Client: The site on this META domain-containing protein from Alphaproteobacteria mixes exposed strand backbone, hydrophobic side chains and charges of both signs. How can an 81-residue minibinder satisfy them all?

The target sequence: MAALCCAGALIAGACASTAPENALAGTQWRVATLGANTYTEQGPTIEFAGDRVVGSGGCNRFFGGYRTEGEAVSFSEIGSTEMACEPQIMQSETAFFQALAASRTFRRLGDTLILGDANGGTIVLRPA

The starting binder: SNNLSAYPAAGGFRLRPGQASPRFRRFVRERQRDFDRFERDVRRRFAGRSPEYIRRRLERRADRLLDEVVENIPSEEERRQ

In silico complex, binder last:
């Protein structure tokens, strides 16, 4: 009975192939680390809602579009509220928005999301 | 006092469209004008109420407006064009 391991392969393949068009849709994250910086308090947040993102950069709420293809990701149409907060918070938020816009890859490792840019810069996120 | 509010006590509520298509930037600017009119009306109509009352009304409108902006972000299909 060298059997048709097709059932096992079908189960694994079929279930995986019916995942959402992208692996990020419907997920919510909080930034733990931006490059070498680790947030000691609540960091920025990102919610992937359909083909859109929303969240907080620390001071301002932001919104935008995103697209995935395989492990590639790109962000577009990014805007935000324009509140003024303490200078250090504003600098941190600006760095986050720049890093988010520069992201080109994503990878999920357990309950961690890692966004990477073309130069090895990373954003490390945990479930929100 | 440390409160995480979409509407700062000392400043106004403003939207920055970022790098976006001209169409979406125009949409965001129109929503900003709508908010500015609403804010003027609220401040006039409720001038006798507490600053907190006025702030809460402005916050609720700003939050709804932000939701509207999100709903109008060009879809992935539209962005490919």

Consultant: It starts with a short strand against the target's Ser80, helices over the target's Phe63, and a tail near the target's Arg67. Every structure and binding outcome here is computed, not measured.

Client: Is the binder expected to keep, gain or lose binding with Leu66 to Arg and Val70 to Leu?

Consultant: Likely to lose a great deal. Both original residues cover the target's Phe63, and the variant has no reliable pose. Arginine beside the target's Arg61 may be repelled, or leucine may crowd the patch.

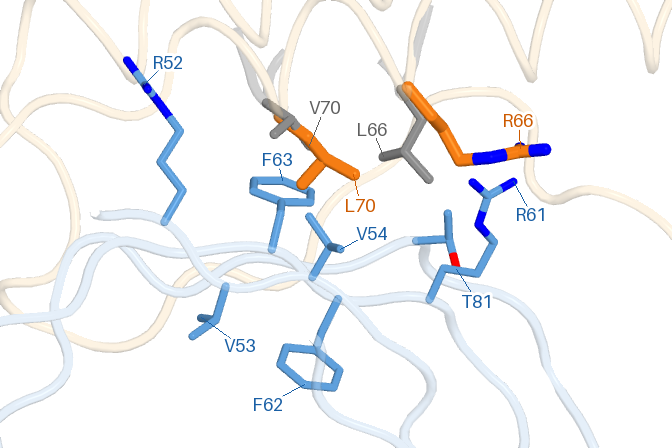
Leu66 to Arg and Val70 to Leu, overlaid on the earlier pose near the target's Arg61 and Phe63, with old side chains gray, new ones orange and target residues blue. In every panel, a dashed line is a polar contact in that particular model; a bond that most other predictions lack is treated as absent in the text.

Client: True or false: Phe24 to Leu with Ser75 to Lys would cost some binding.

Consultant: True, a loss is predicted. Phe24 rests on the target's Phe63, while Ser75 only grazes its Asp51. The variant's placement is too uncertain to show which substitution matters.

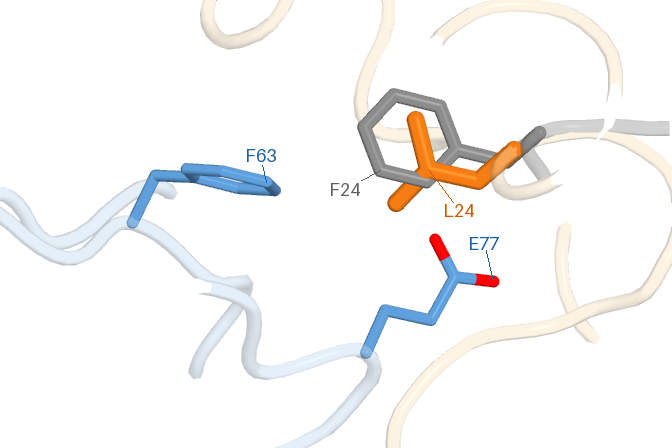
Phe24 to Leu near the target's Phe63 and Glu77.

Client: Do Pro17 to Leu and Gln19 to Asn weaken or strengthen the association?

Consultant: They strengthen it greatly in the prediction, making this the current lead. Both strand positions previously made little contact. Leu17 now packs against the target's Phe63, while binder residues 18 and 19 form backbone hydrogen bonds with its Ile78 and Glu77. Removing proline plausibly lets the strands pair further.

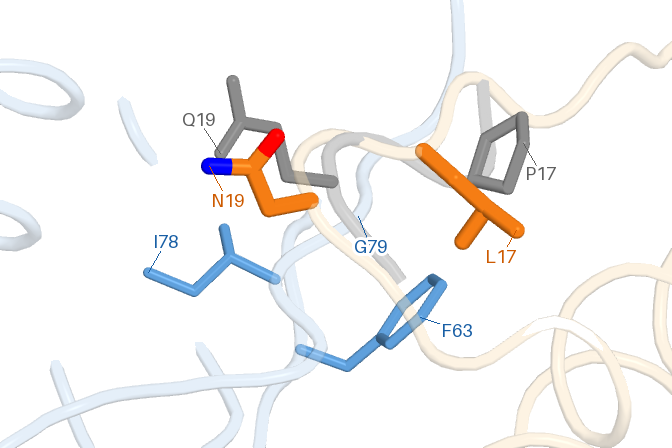
Pro17 to Leu and Gln19 to Asn near the target's Phe63 and Ile78.

Client: What is expected of Arg16 to Leu with Pro74 to Glu?

Consultant: A large predicted loss, with no dependable pose. Arg16 lies against the target's Glu82, and Pro74 against its Glu77. Removing a positive charge and adding a negative one probably suits these acidic neighbours poorly.

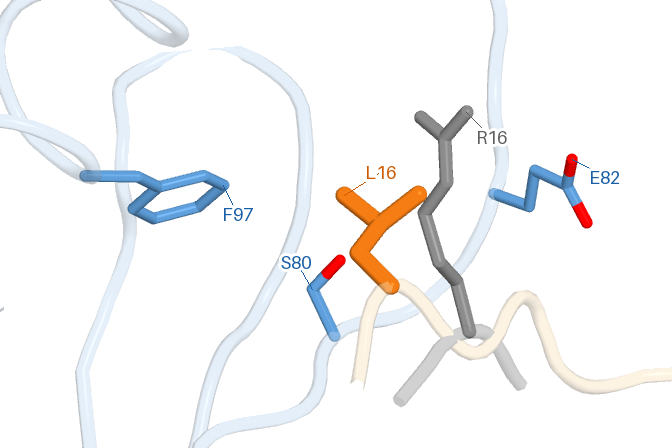
Arg16 to Leu, overlaid on the earlier pose near the target's Ser80 and Glu82.

Client: True or false: Ala9 to Leu with Gly18 to Leu would cost binding.

Consultant: False; predicted binding improves, and this becomes the current lead. Leu18 keeps glycine's backbone bond and adds packing against the target's Ile78, Phe97 and Ala101. Position 9 makes no lasting contact either way, so filling that hydrophobic patch is the likelier cause.

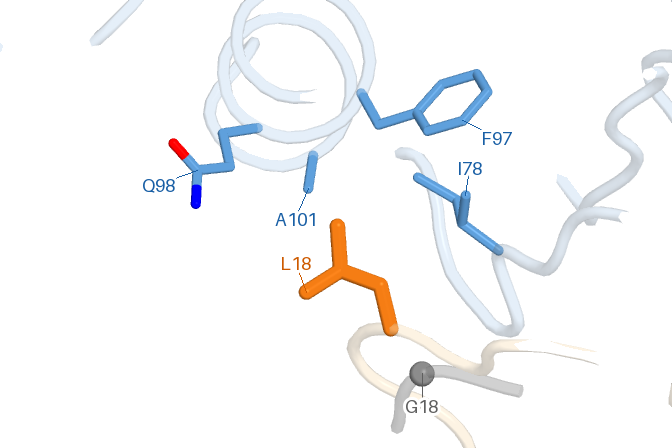
Gly18 to Leu beside the target's Ile78, Phe97 and Ala101.

Client: Do Arg16 to Glu and Leu17 to Val weaken or strengthen it?

Consultant: They weaken it sharply in the model. Position 16 keeps its backbone bond, but its salt bridge with the target's Glu82 becomes a meeting of like charges. The shorter Val17 also misses the target's Phe63.

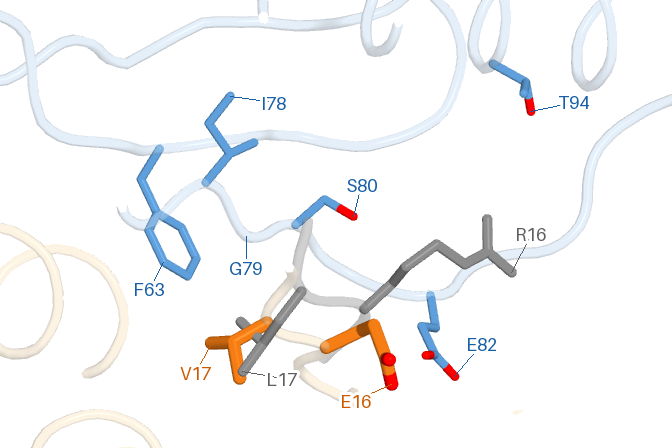
Arg16 to Glu and Leu17 to Val near the target's Glu82 and Phe63.

Client: Would Arg14 to Glu with Pro74 to Leu keep, gain or lose binding?

Consultant: Likely to lose much of it. Arg14 only brushes the target's Glu82, though an acid there could be repelled. Replacing Pro74, on the target's Glu77, may loosen the binder's loop. No trustworthy pose emerges to settle it.

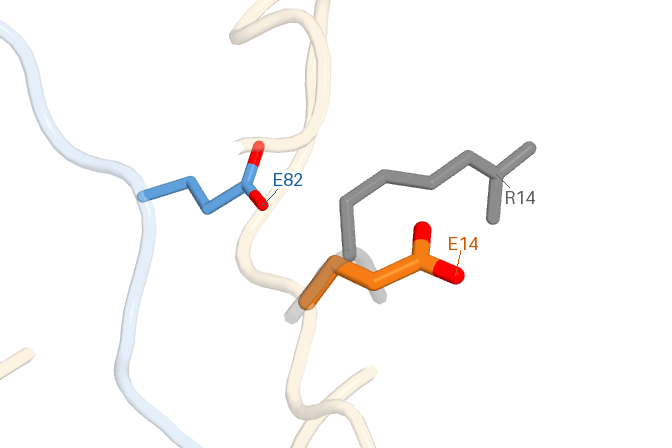
Arg14 to Glu near the target's Glu82.

Client: True or false: Asn3 to Asp, Arg14 to Leu and Arg79 to Gln would cost binding.

Consultant: True, and the predicted cost is large. Gln79 still hydrogen-bonds to the target's Ser76 but loses arginine's bond to the Tyr66 backbone. Leu14 gains a backbone bond to the target's Glu82, Asp3 makes no stable contact, and the binder's Asn19 loses some bonds.

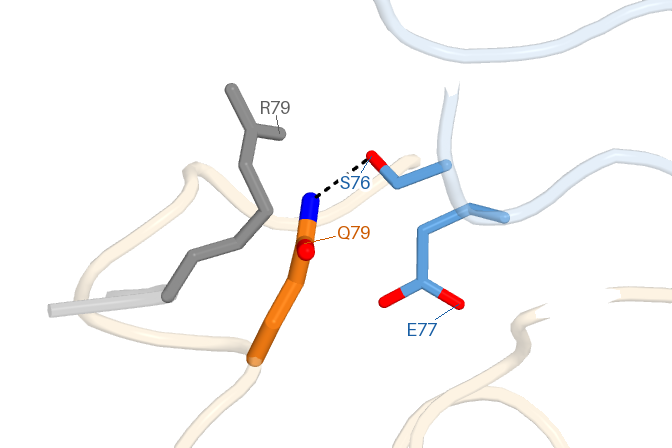
Arg79 to Gln near the target's Ser76 and Glu77, with the old binder overlaid on the new pose.

Client: Do Ala20 to Glu and Arg79 to Tyr weaken or strengthen it?

Consultant: They weaken it greatly, by prediction. Tyr79 loses arginine's bonds to the target's Tyr66 and Ser76, perhaps lacking its flexible reach. Glu20, like alanine, scarcely meets the target's Glu77, but brings a like charge.

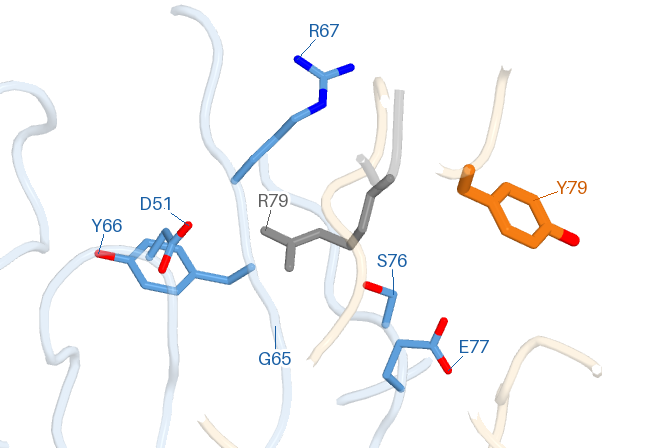
Arg79 to Tyr near the target's Tyr66, Ser76 and Glu77.

Client: What is expected of Arg16 to Gln, Leu18 to Gln and Val69 to Ala?

Consultant: A large predicted loss. The pose shifts, with Gln16 taking over Leu18's place on the target's Ile78 and Phe97, and Gln18 disengaging. Ala69 still touches the target's Phe63. The strand seems to slip without its charged and hydrophobic anchors.

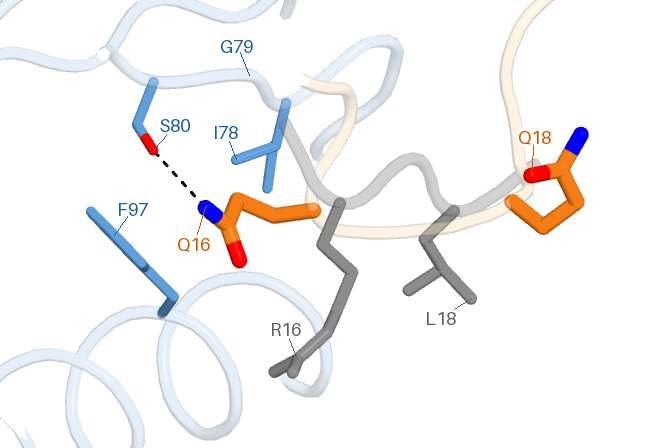
Arg16 to Gln and Leu18 to Gln near the target's Ile78 and Phe97, with the old binder overlaid on the new pose.

Client: True or false: Leu9 to Pro, Leu18 to Phe and Asn19 to Gln would cost binding.

Consultant: False; a gain is predicted, and all three enter the current lead. Phe18 gives up the target's Ala101 but spreads across its Ile78, Gly79, Ser80 and Phe97, a surface that may suit a flat ring. Gln19 preserves the strand pairing, and Pro9 grazes the target's Met83.

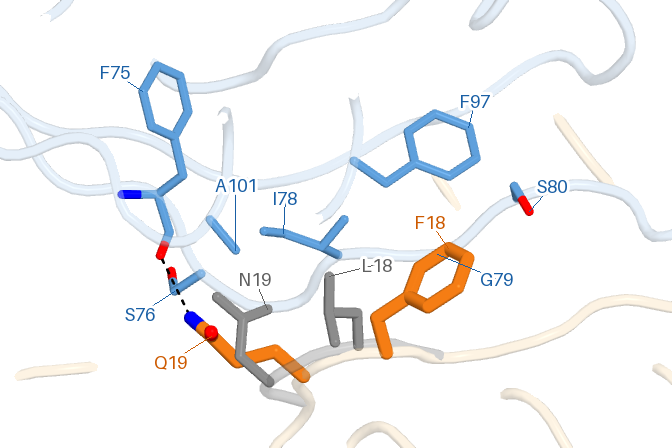
Leu18 to Phe and Asn19 to Gln near the target's Phe75, Ile78 and Phe97.

Client: Do Arg16 to Lys and Phe24 to Met weaken or strengthen it?

Consultant: Neither, in the prediction, so the current lead stays. Lys16 retains the positive charge and the contacts with the target's Ser80 and Glu82. Met24 leaves the target's Phe63 but still touches its Glu77.

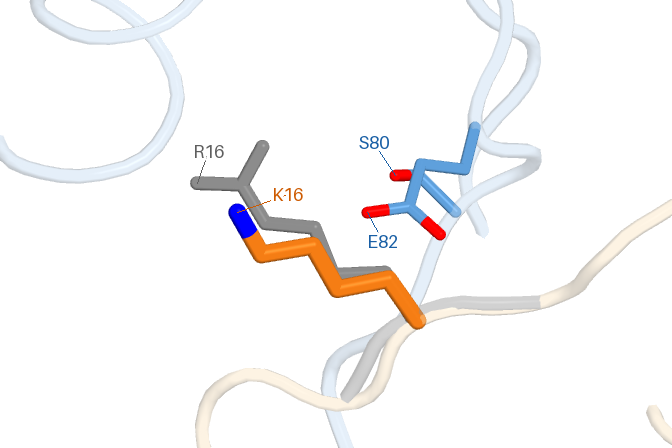
Arg16 to Lys beside the target's Ser80 and Glu82.

Client: Would Gln19 to Arg with Glu76 to Arg keep, gain or lose binding?

Consultant: Likely to keep it, without displacing the current lead. Arg19 preserves the strand pairing and trades a bond to the target's Phe75 backbone for one to Ala101. The new arginines approach the target's Arg104 and Arg67, so the contacts do not fully explain this tolerance.

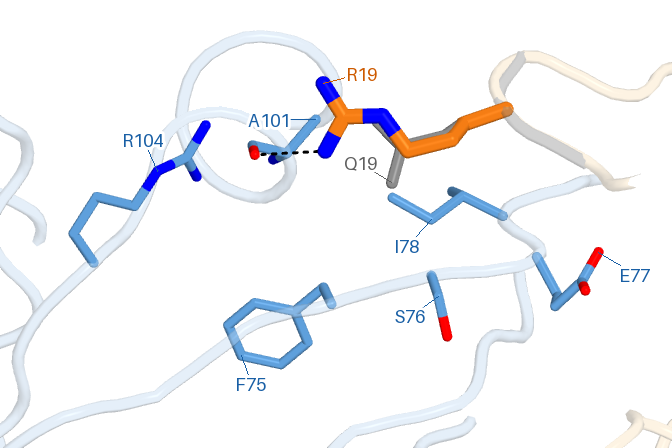
Gln19 to Arg near the target's Ala101 and Arg104.

Client: True or false: Phe13 to Met, Gln19 to Met and Glu76 to Arg would cost binding.

Consultant: True, a loss is predicted. Met19 drops the bond to the target's Phe75 backbone with no replacement, and Met13 loses a faint touch on its Thr81. Arg76 again faces the target's Arg67, but was tolerated last round, casting suspicion on the methionines.

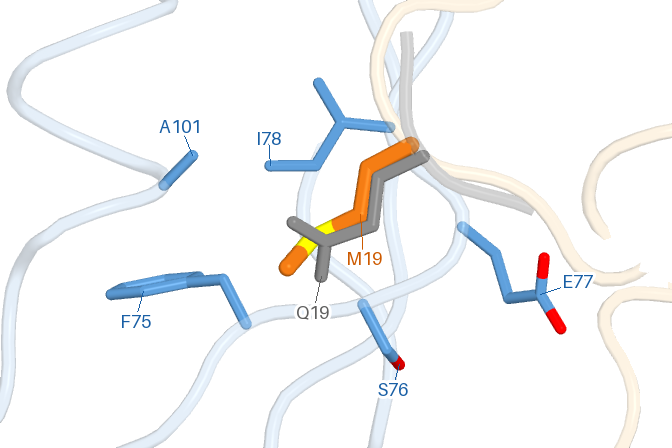
Gln19 to Met near the target's Phe75 and Ile78.

Client: Do Leu66 to Arg, Ile73 to Gln and Glu76 to Ala weaken or strengthen it?

Consultant: They weaken it severely in the model. Arg66 and Gln73 both abandon the target's Phe63. Arg66 also crowds the like-charged Arg61 of the target, whose salt bridge with the binder's Asp63 disappears. Ala76 loses a backbone bond to the target's Asp51.

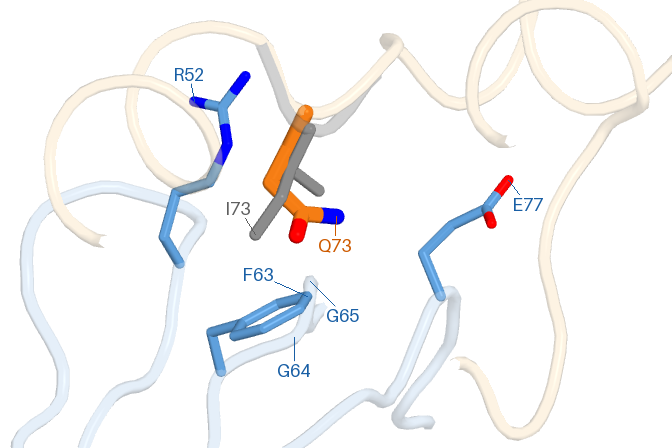
Ile73 to Gln near the target's Arg52, Phe63 and Gly64.

Client: What is expected of Arg14 to Tyr with Arg79 to His?

Consultant: A predicted loss. Tyr14 keeps the backbone bond to the target's Glu82, whereas His79 loses hold of its Tyr66, Ser76 and Glu77. Histidine is probably too short, though this round does not isolate it.

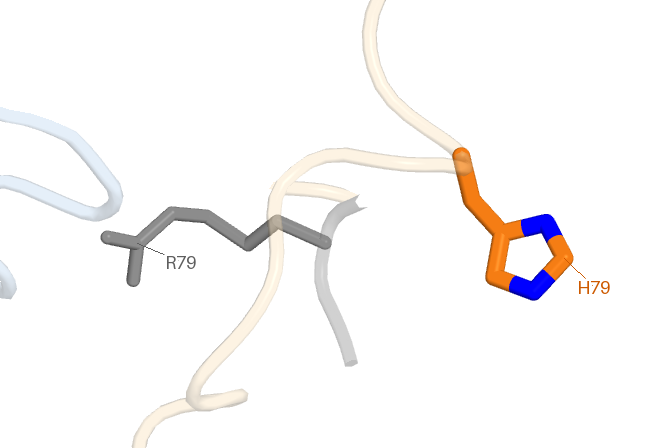
Arg79 to His, with the old binder overlaid on the new pose and no target residue close enough to draw.

Client: True or false: Pro9 to Ala with Gln19 to Asn would cost binding.

Consultant: True, predicted binding falls. Asn19 still bonds well to the target's backbone, but Ala9 no longer grazes its Met83 and the binder's Leu17 slips off its Phe63. The cause is unclear.

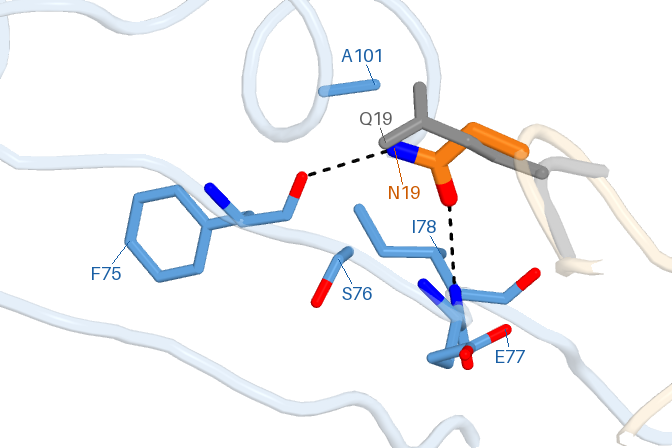
Gln19 to Asn near the target's Phe75, Ser76 and Ile78.

Client: Which design is best overall?

Consultant: The lead from round eleven, predicted to bind far better than the start. It carries Ala9 to Pro, Pro17 to Leu and Gly18 to Phe, with Gln19 restored.

Its sequence: SNNLSAYPPAGGFRLRLFQASPRFRRFVRERQRDFDRFERDVRRRFAGRSPEYIRRRLERRADRLLDEVVENIPSEEERRQ

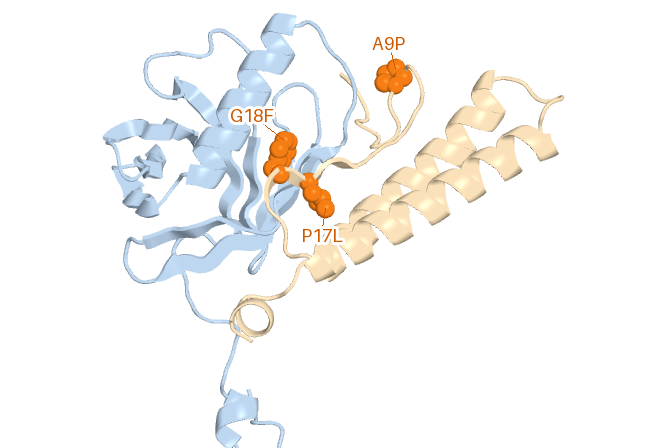
The final complex, with the target pale blue, the binder pale orange and side chains that differ from the start as orange spheres.

Client: What does this target want from a binder?

Consultant: The predictions favor a strand paired with the target's Glu77 to Glu82. It should carry arginine or lysine at 16, leucine at 17, a large hydrophobic residue at 18 facing the target's Phe97, and a hydrogen-bonding side chain at 19. They also favor keeping the binder's Leu66, Val70 and Ile73 over the target's Phe63, Pro74 against its Glu77, and Arg79 reaching its Tyr66 and Ser76.

They disfavor proline at 17, acids near the target's Glu77 or Glu82, arginine beside its Arg61, and polar residues on either hydrophobic patch. Since the substitutions came in groups, each of these preferences is an inference.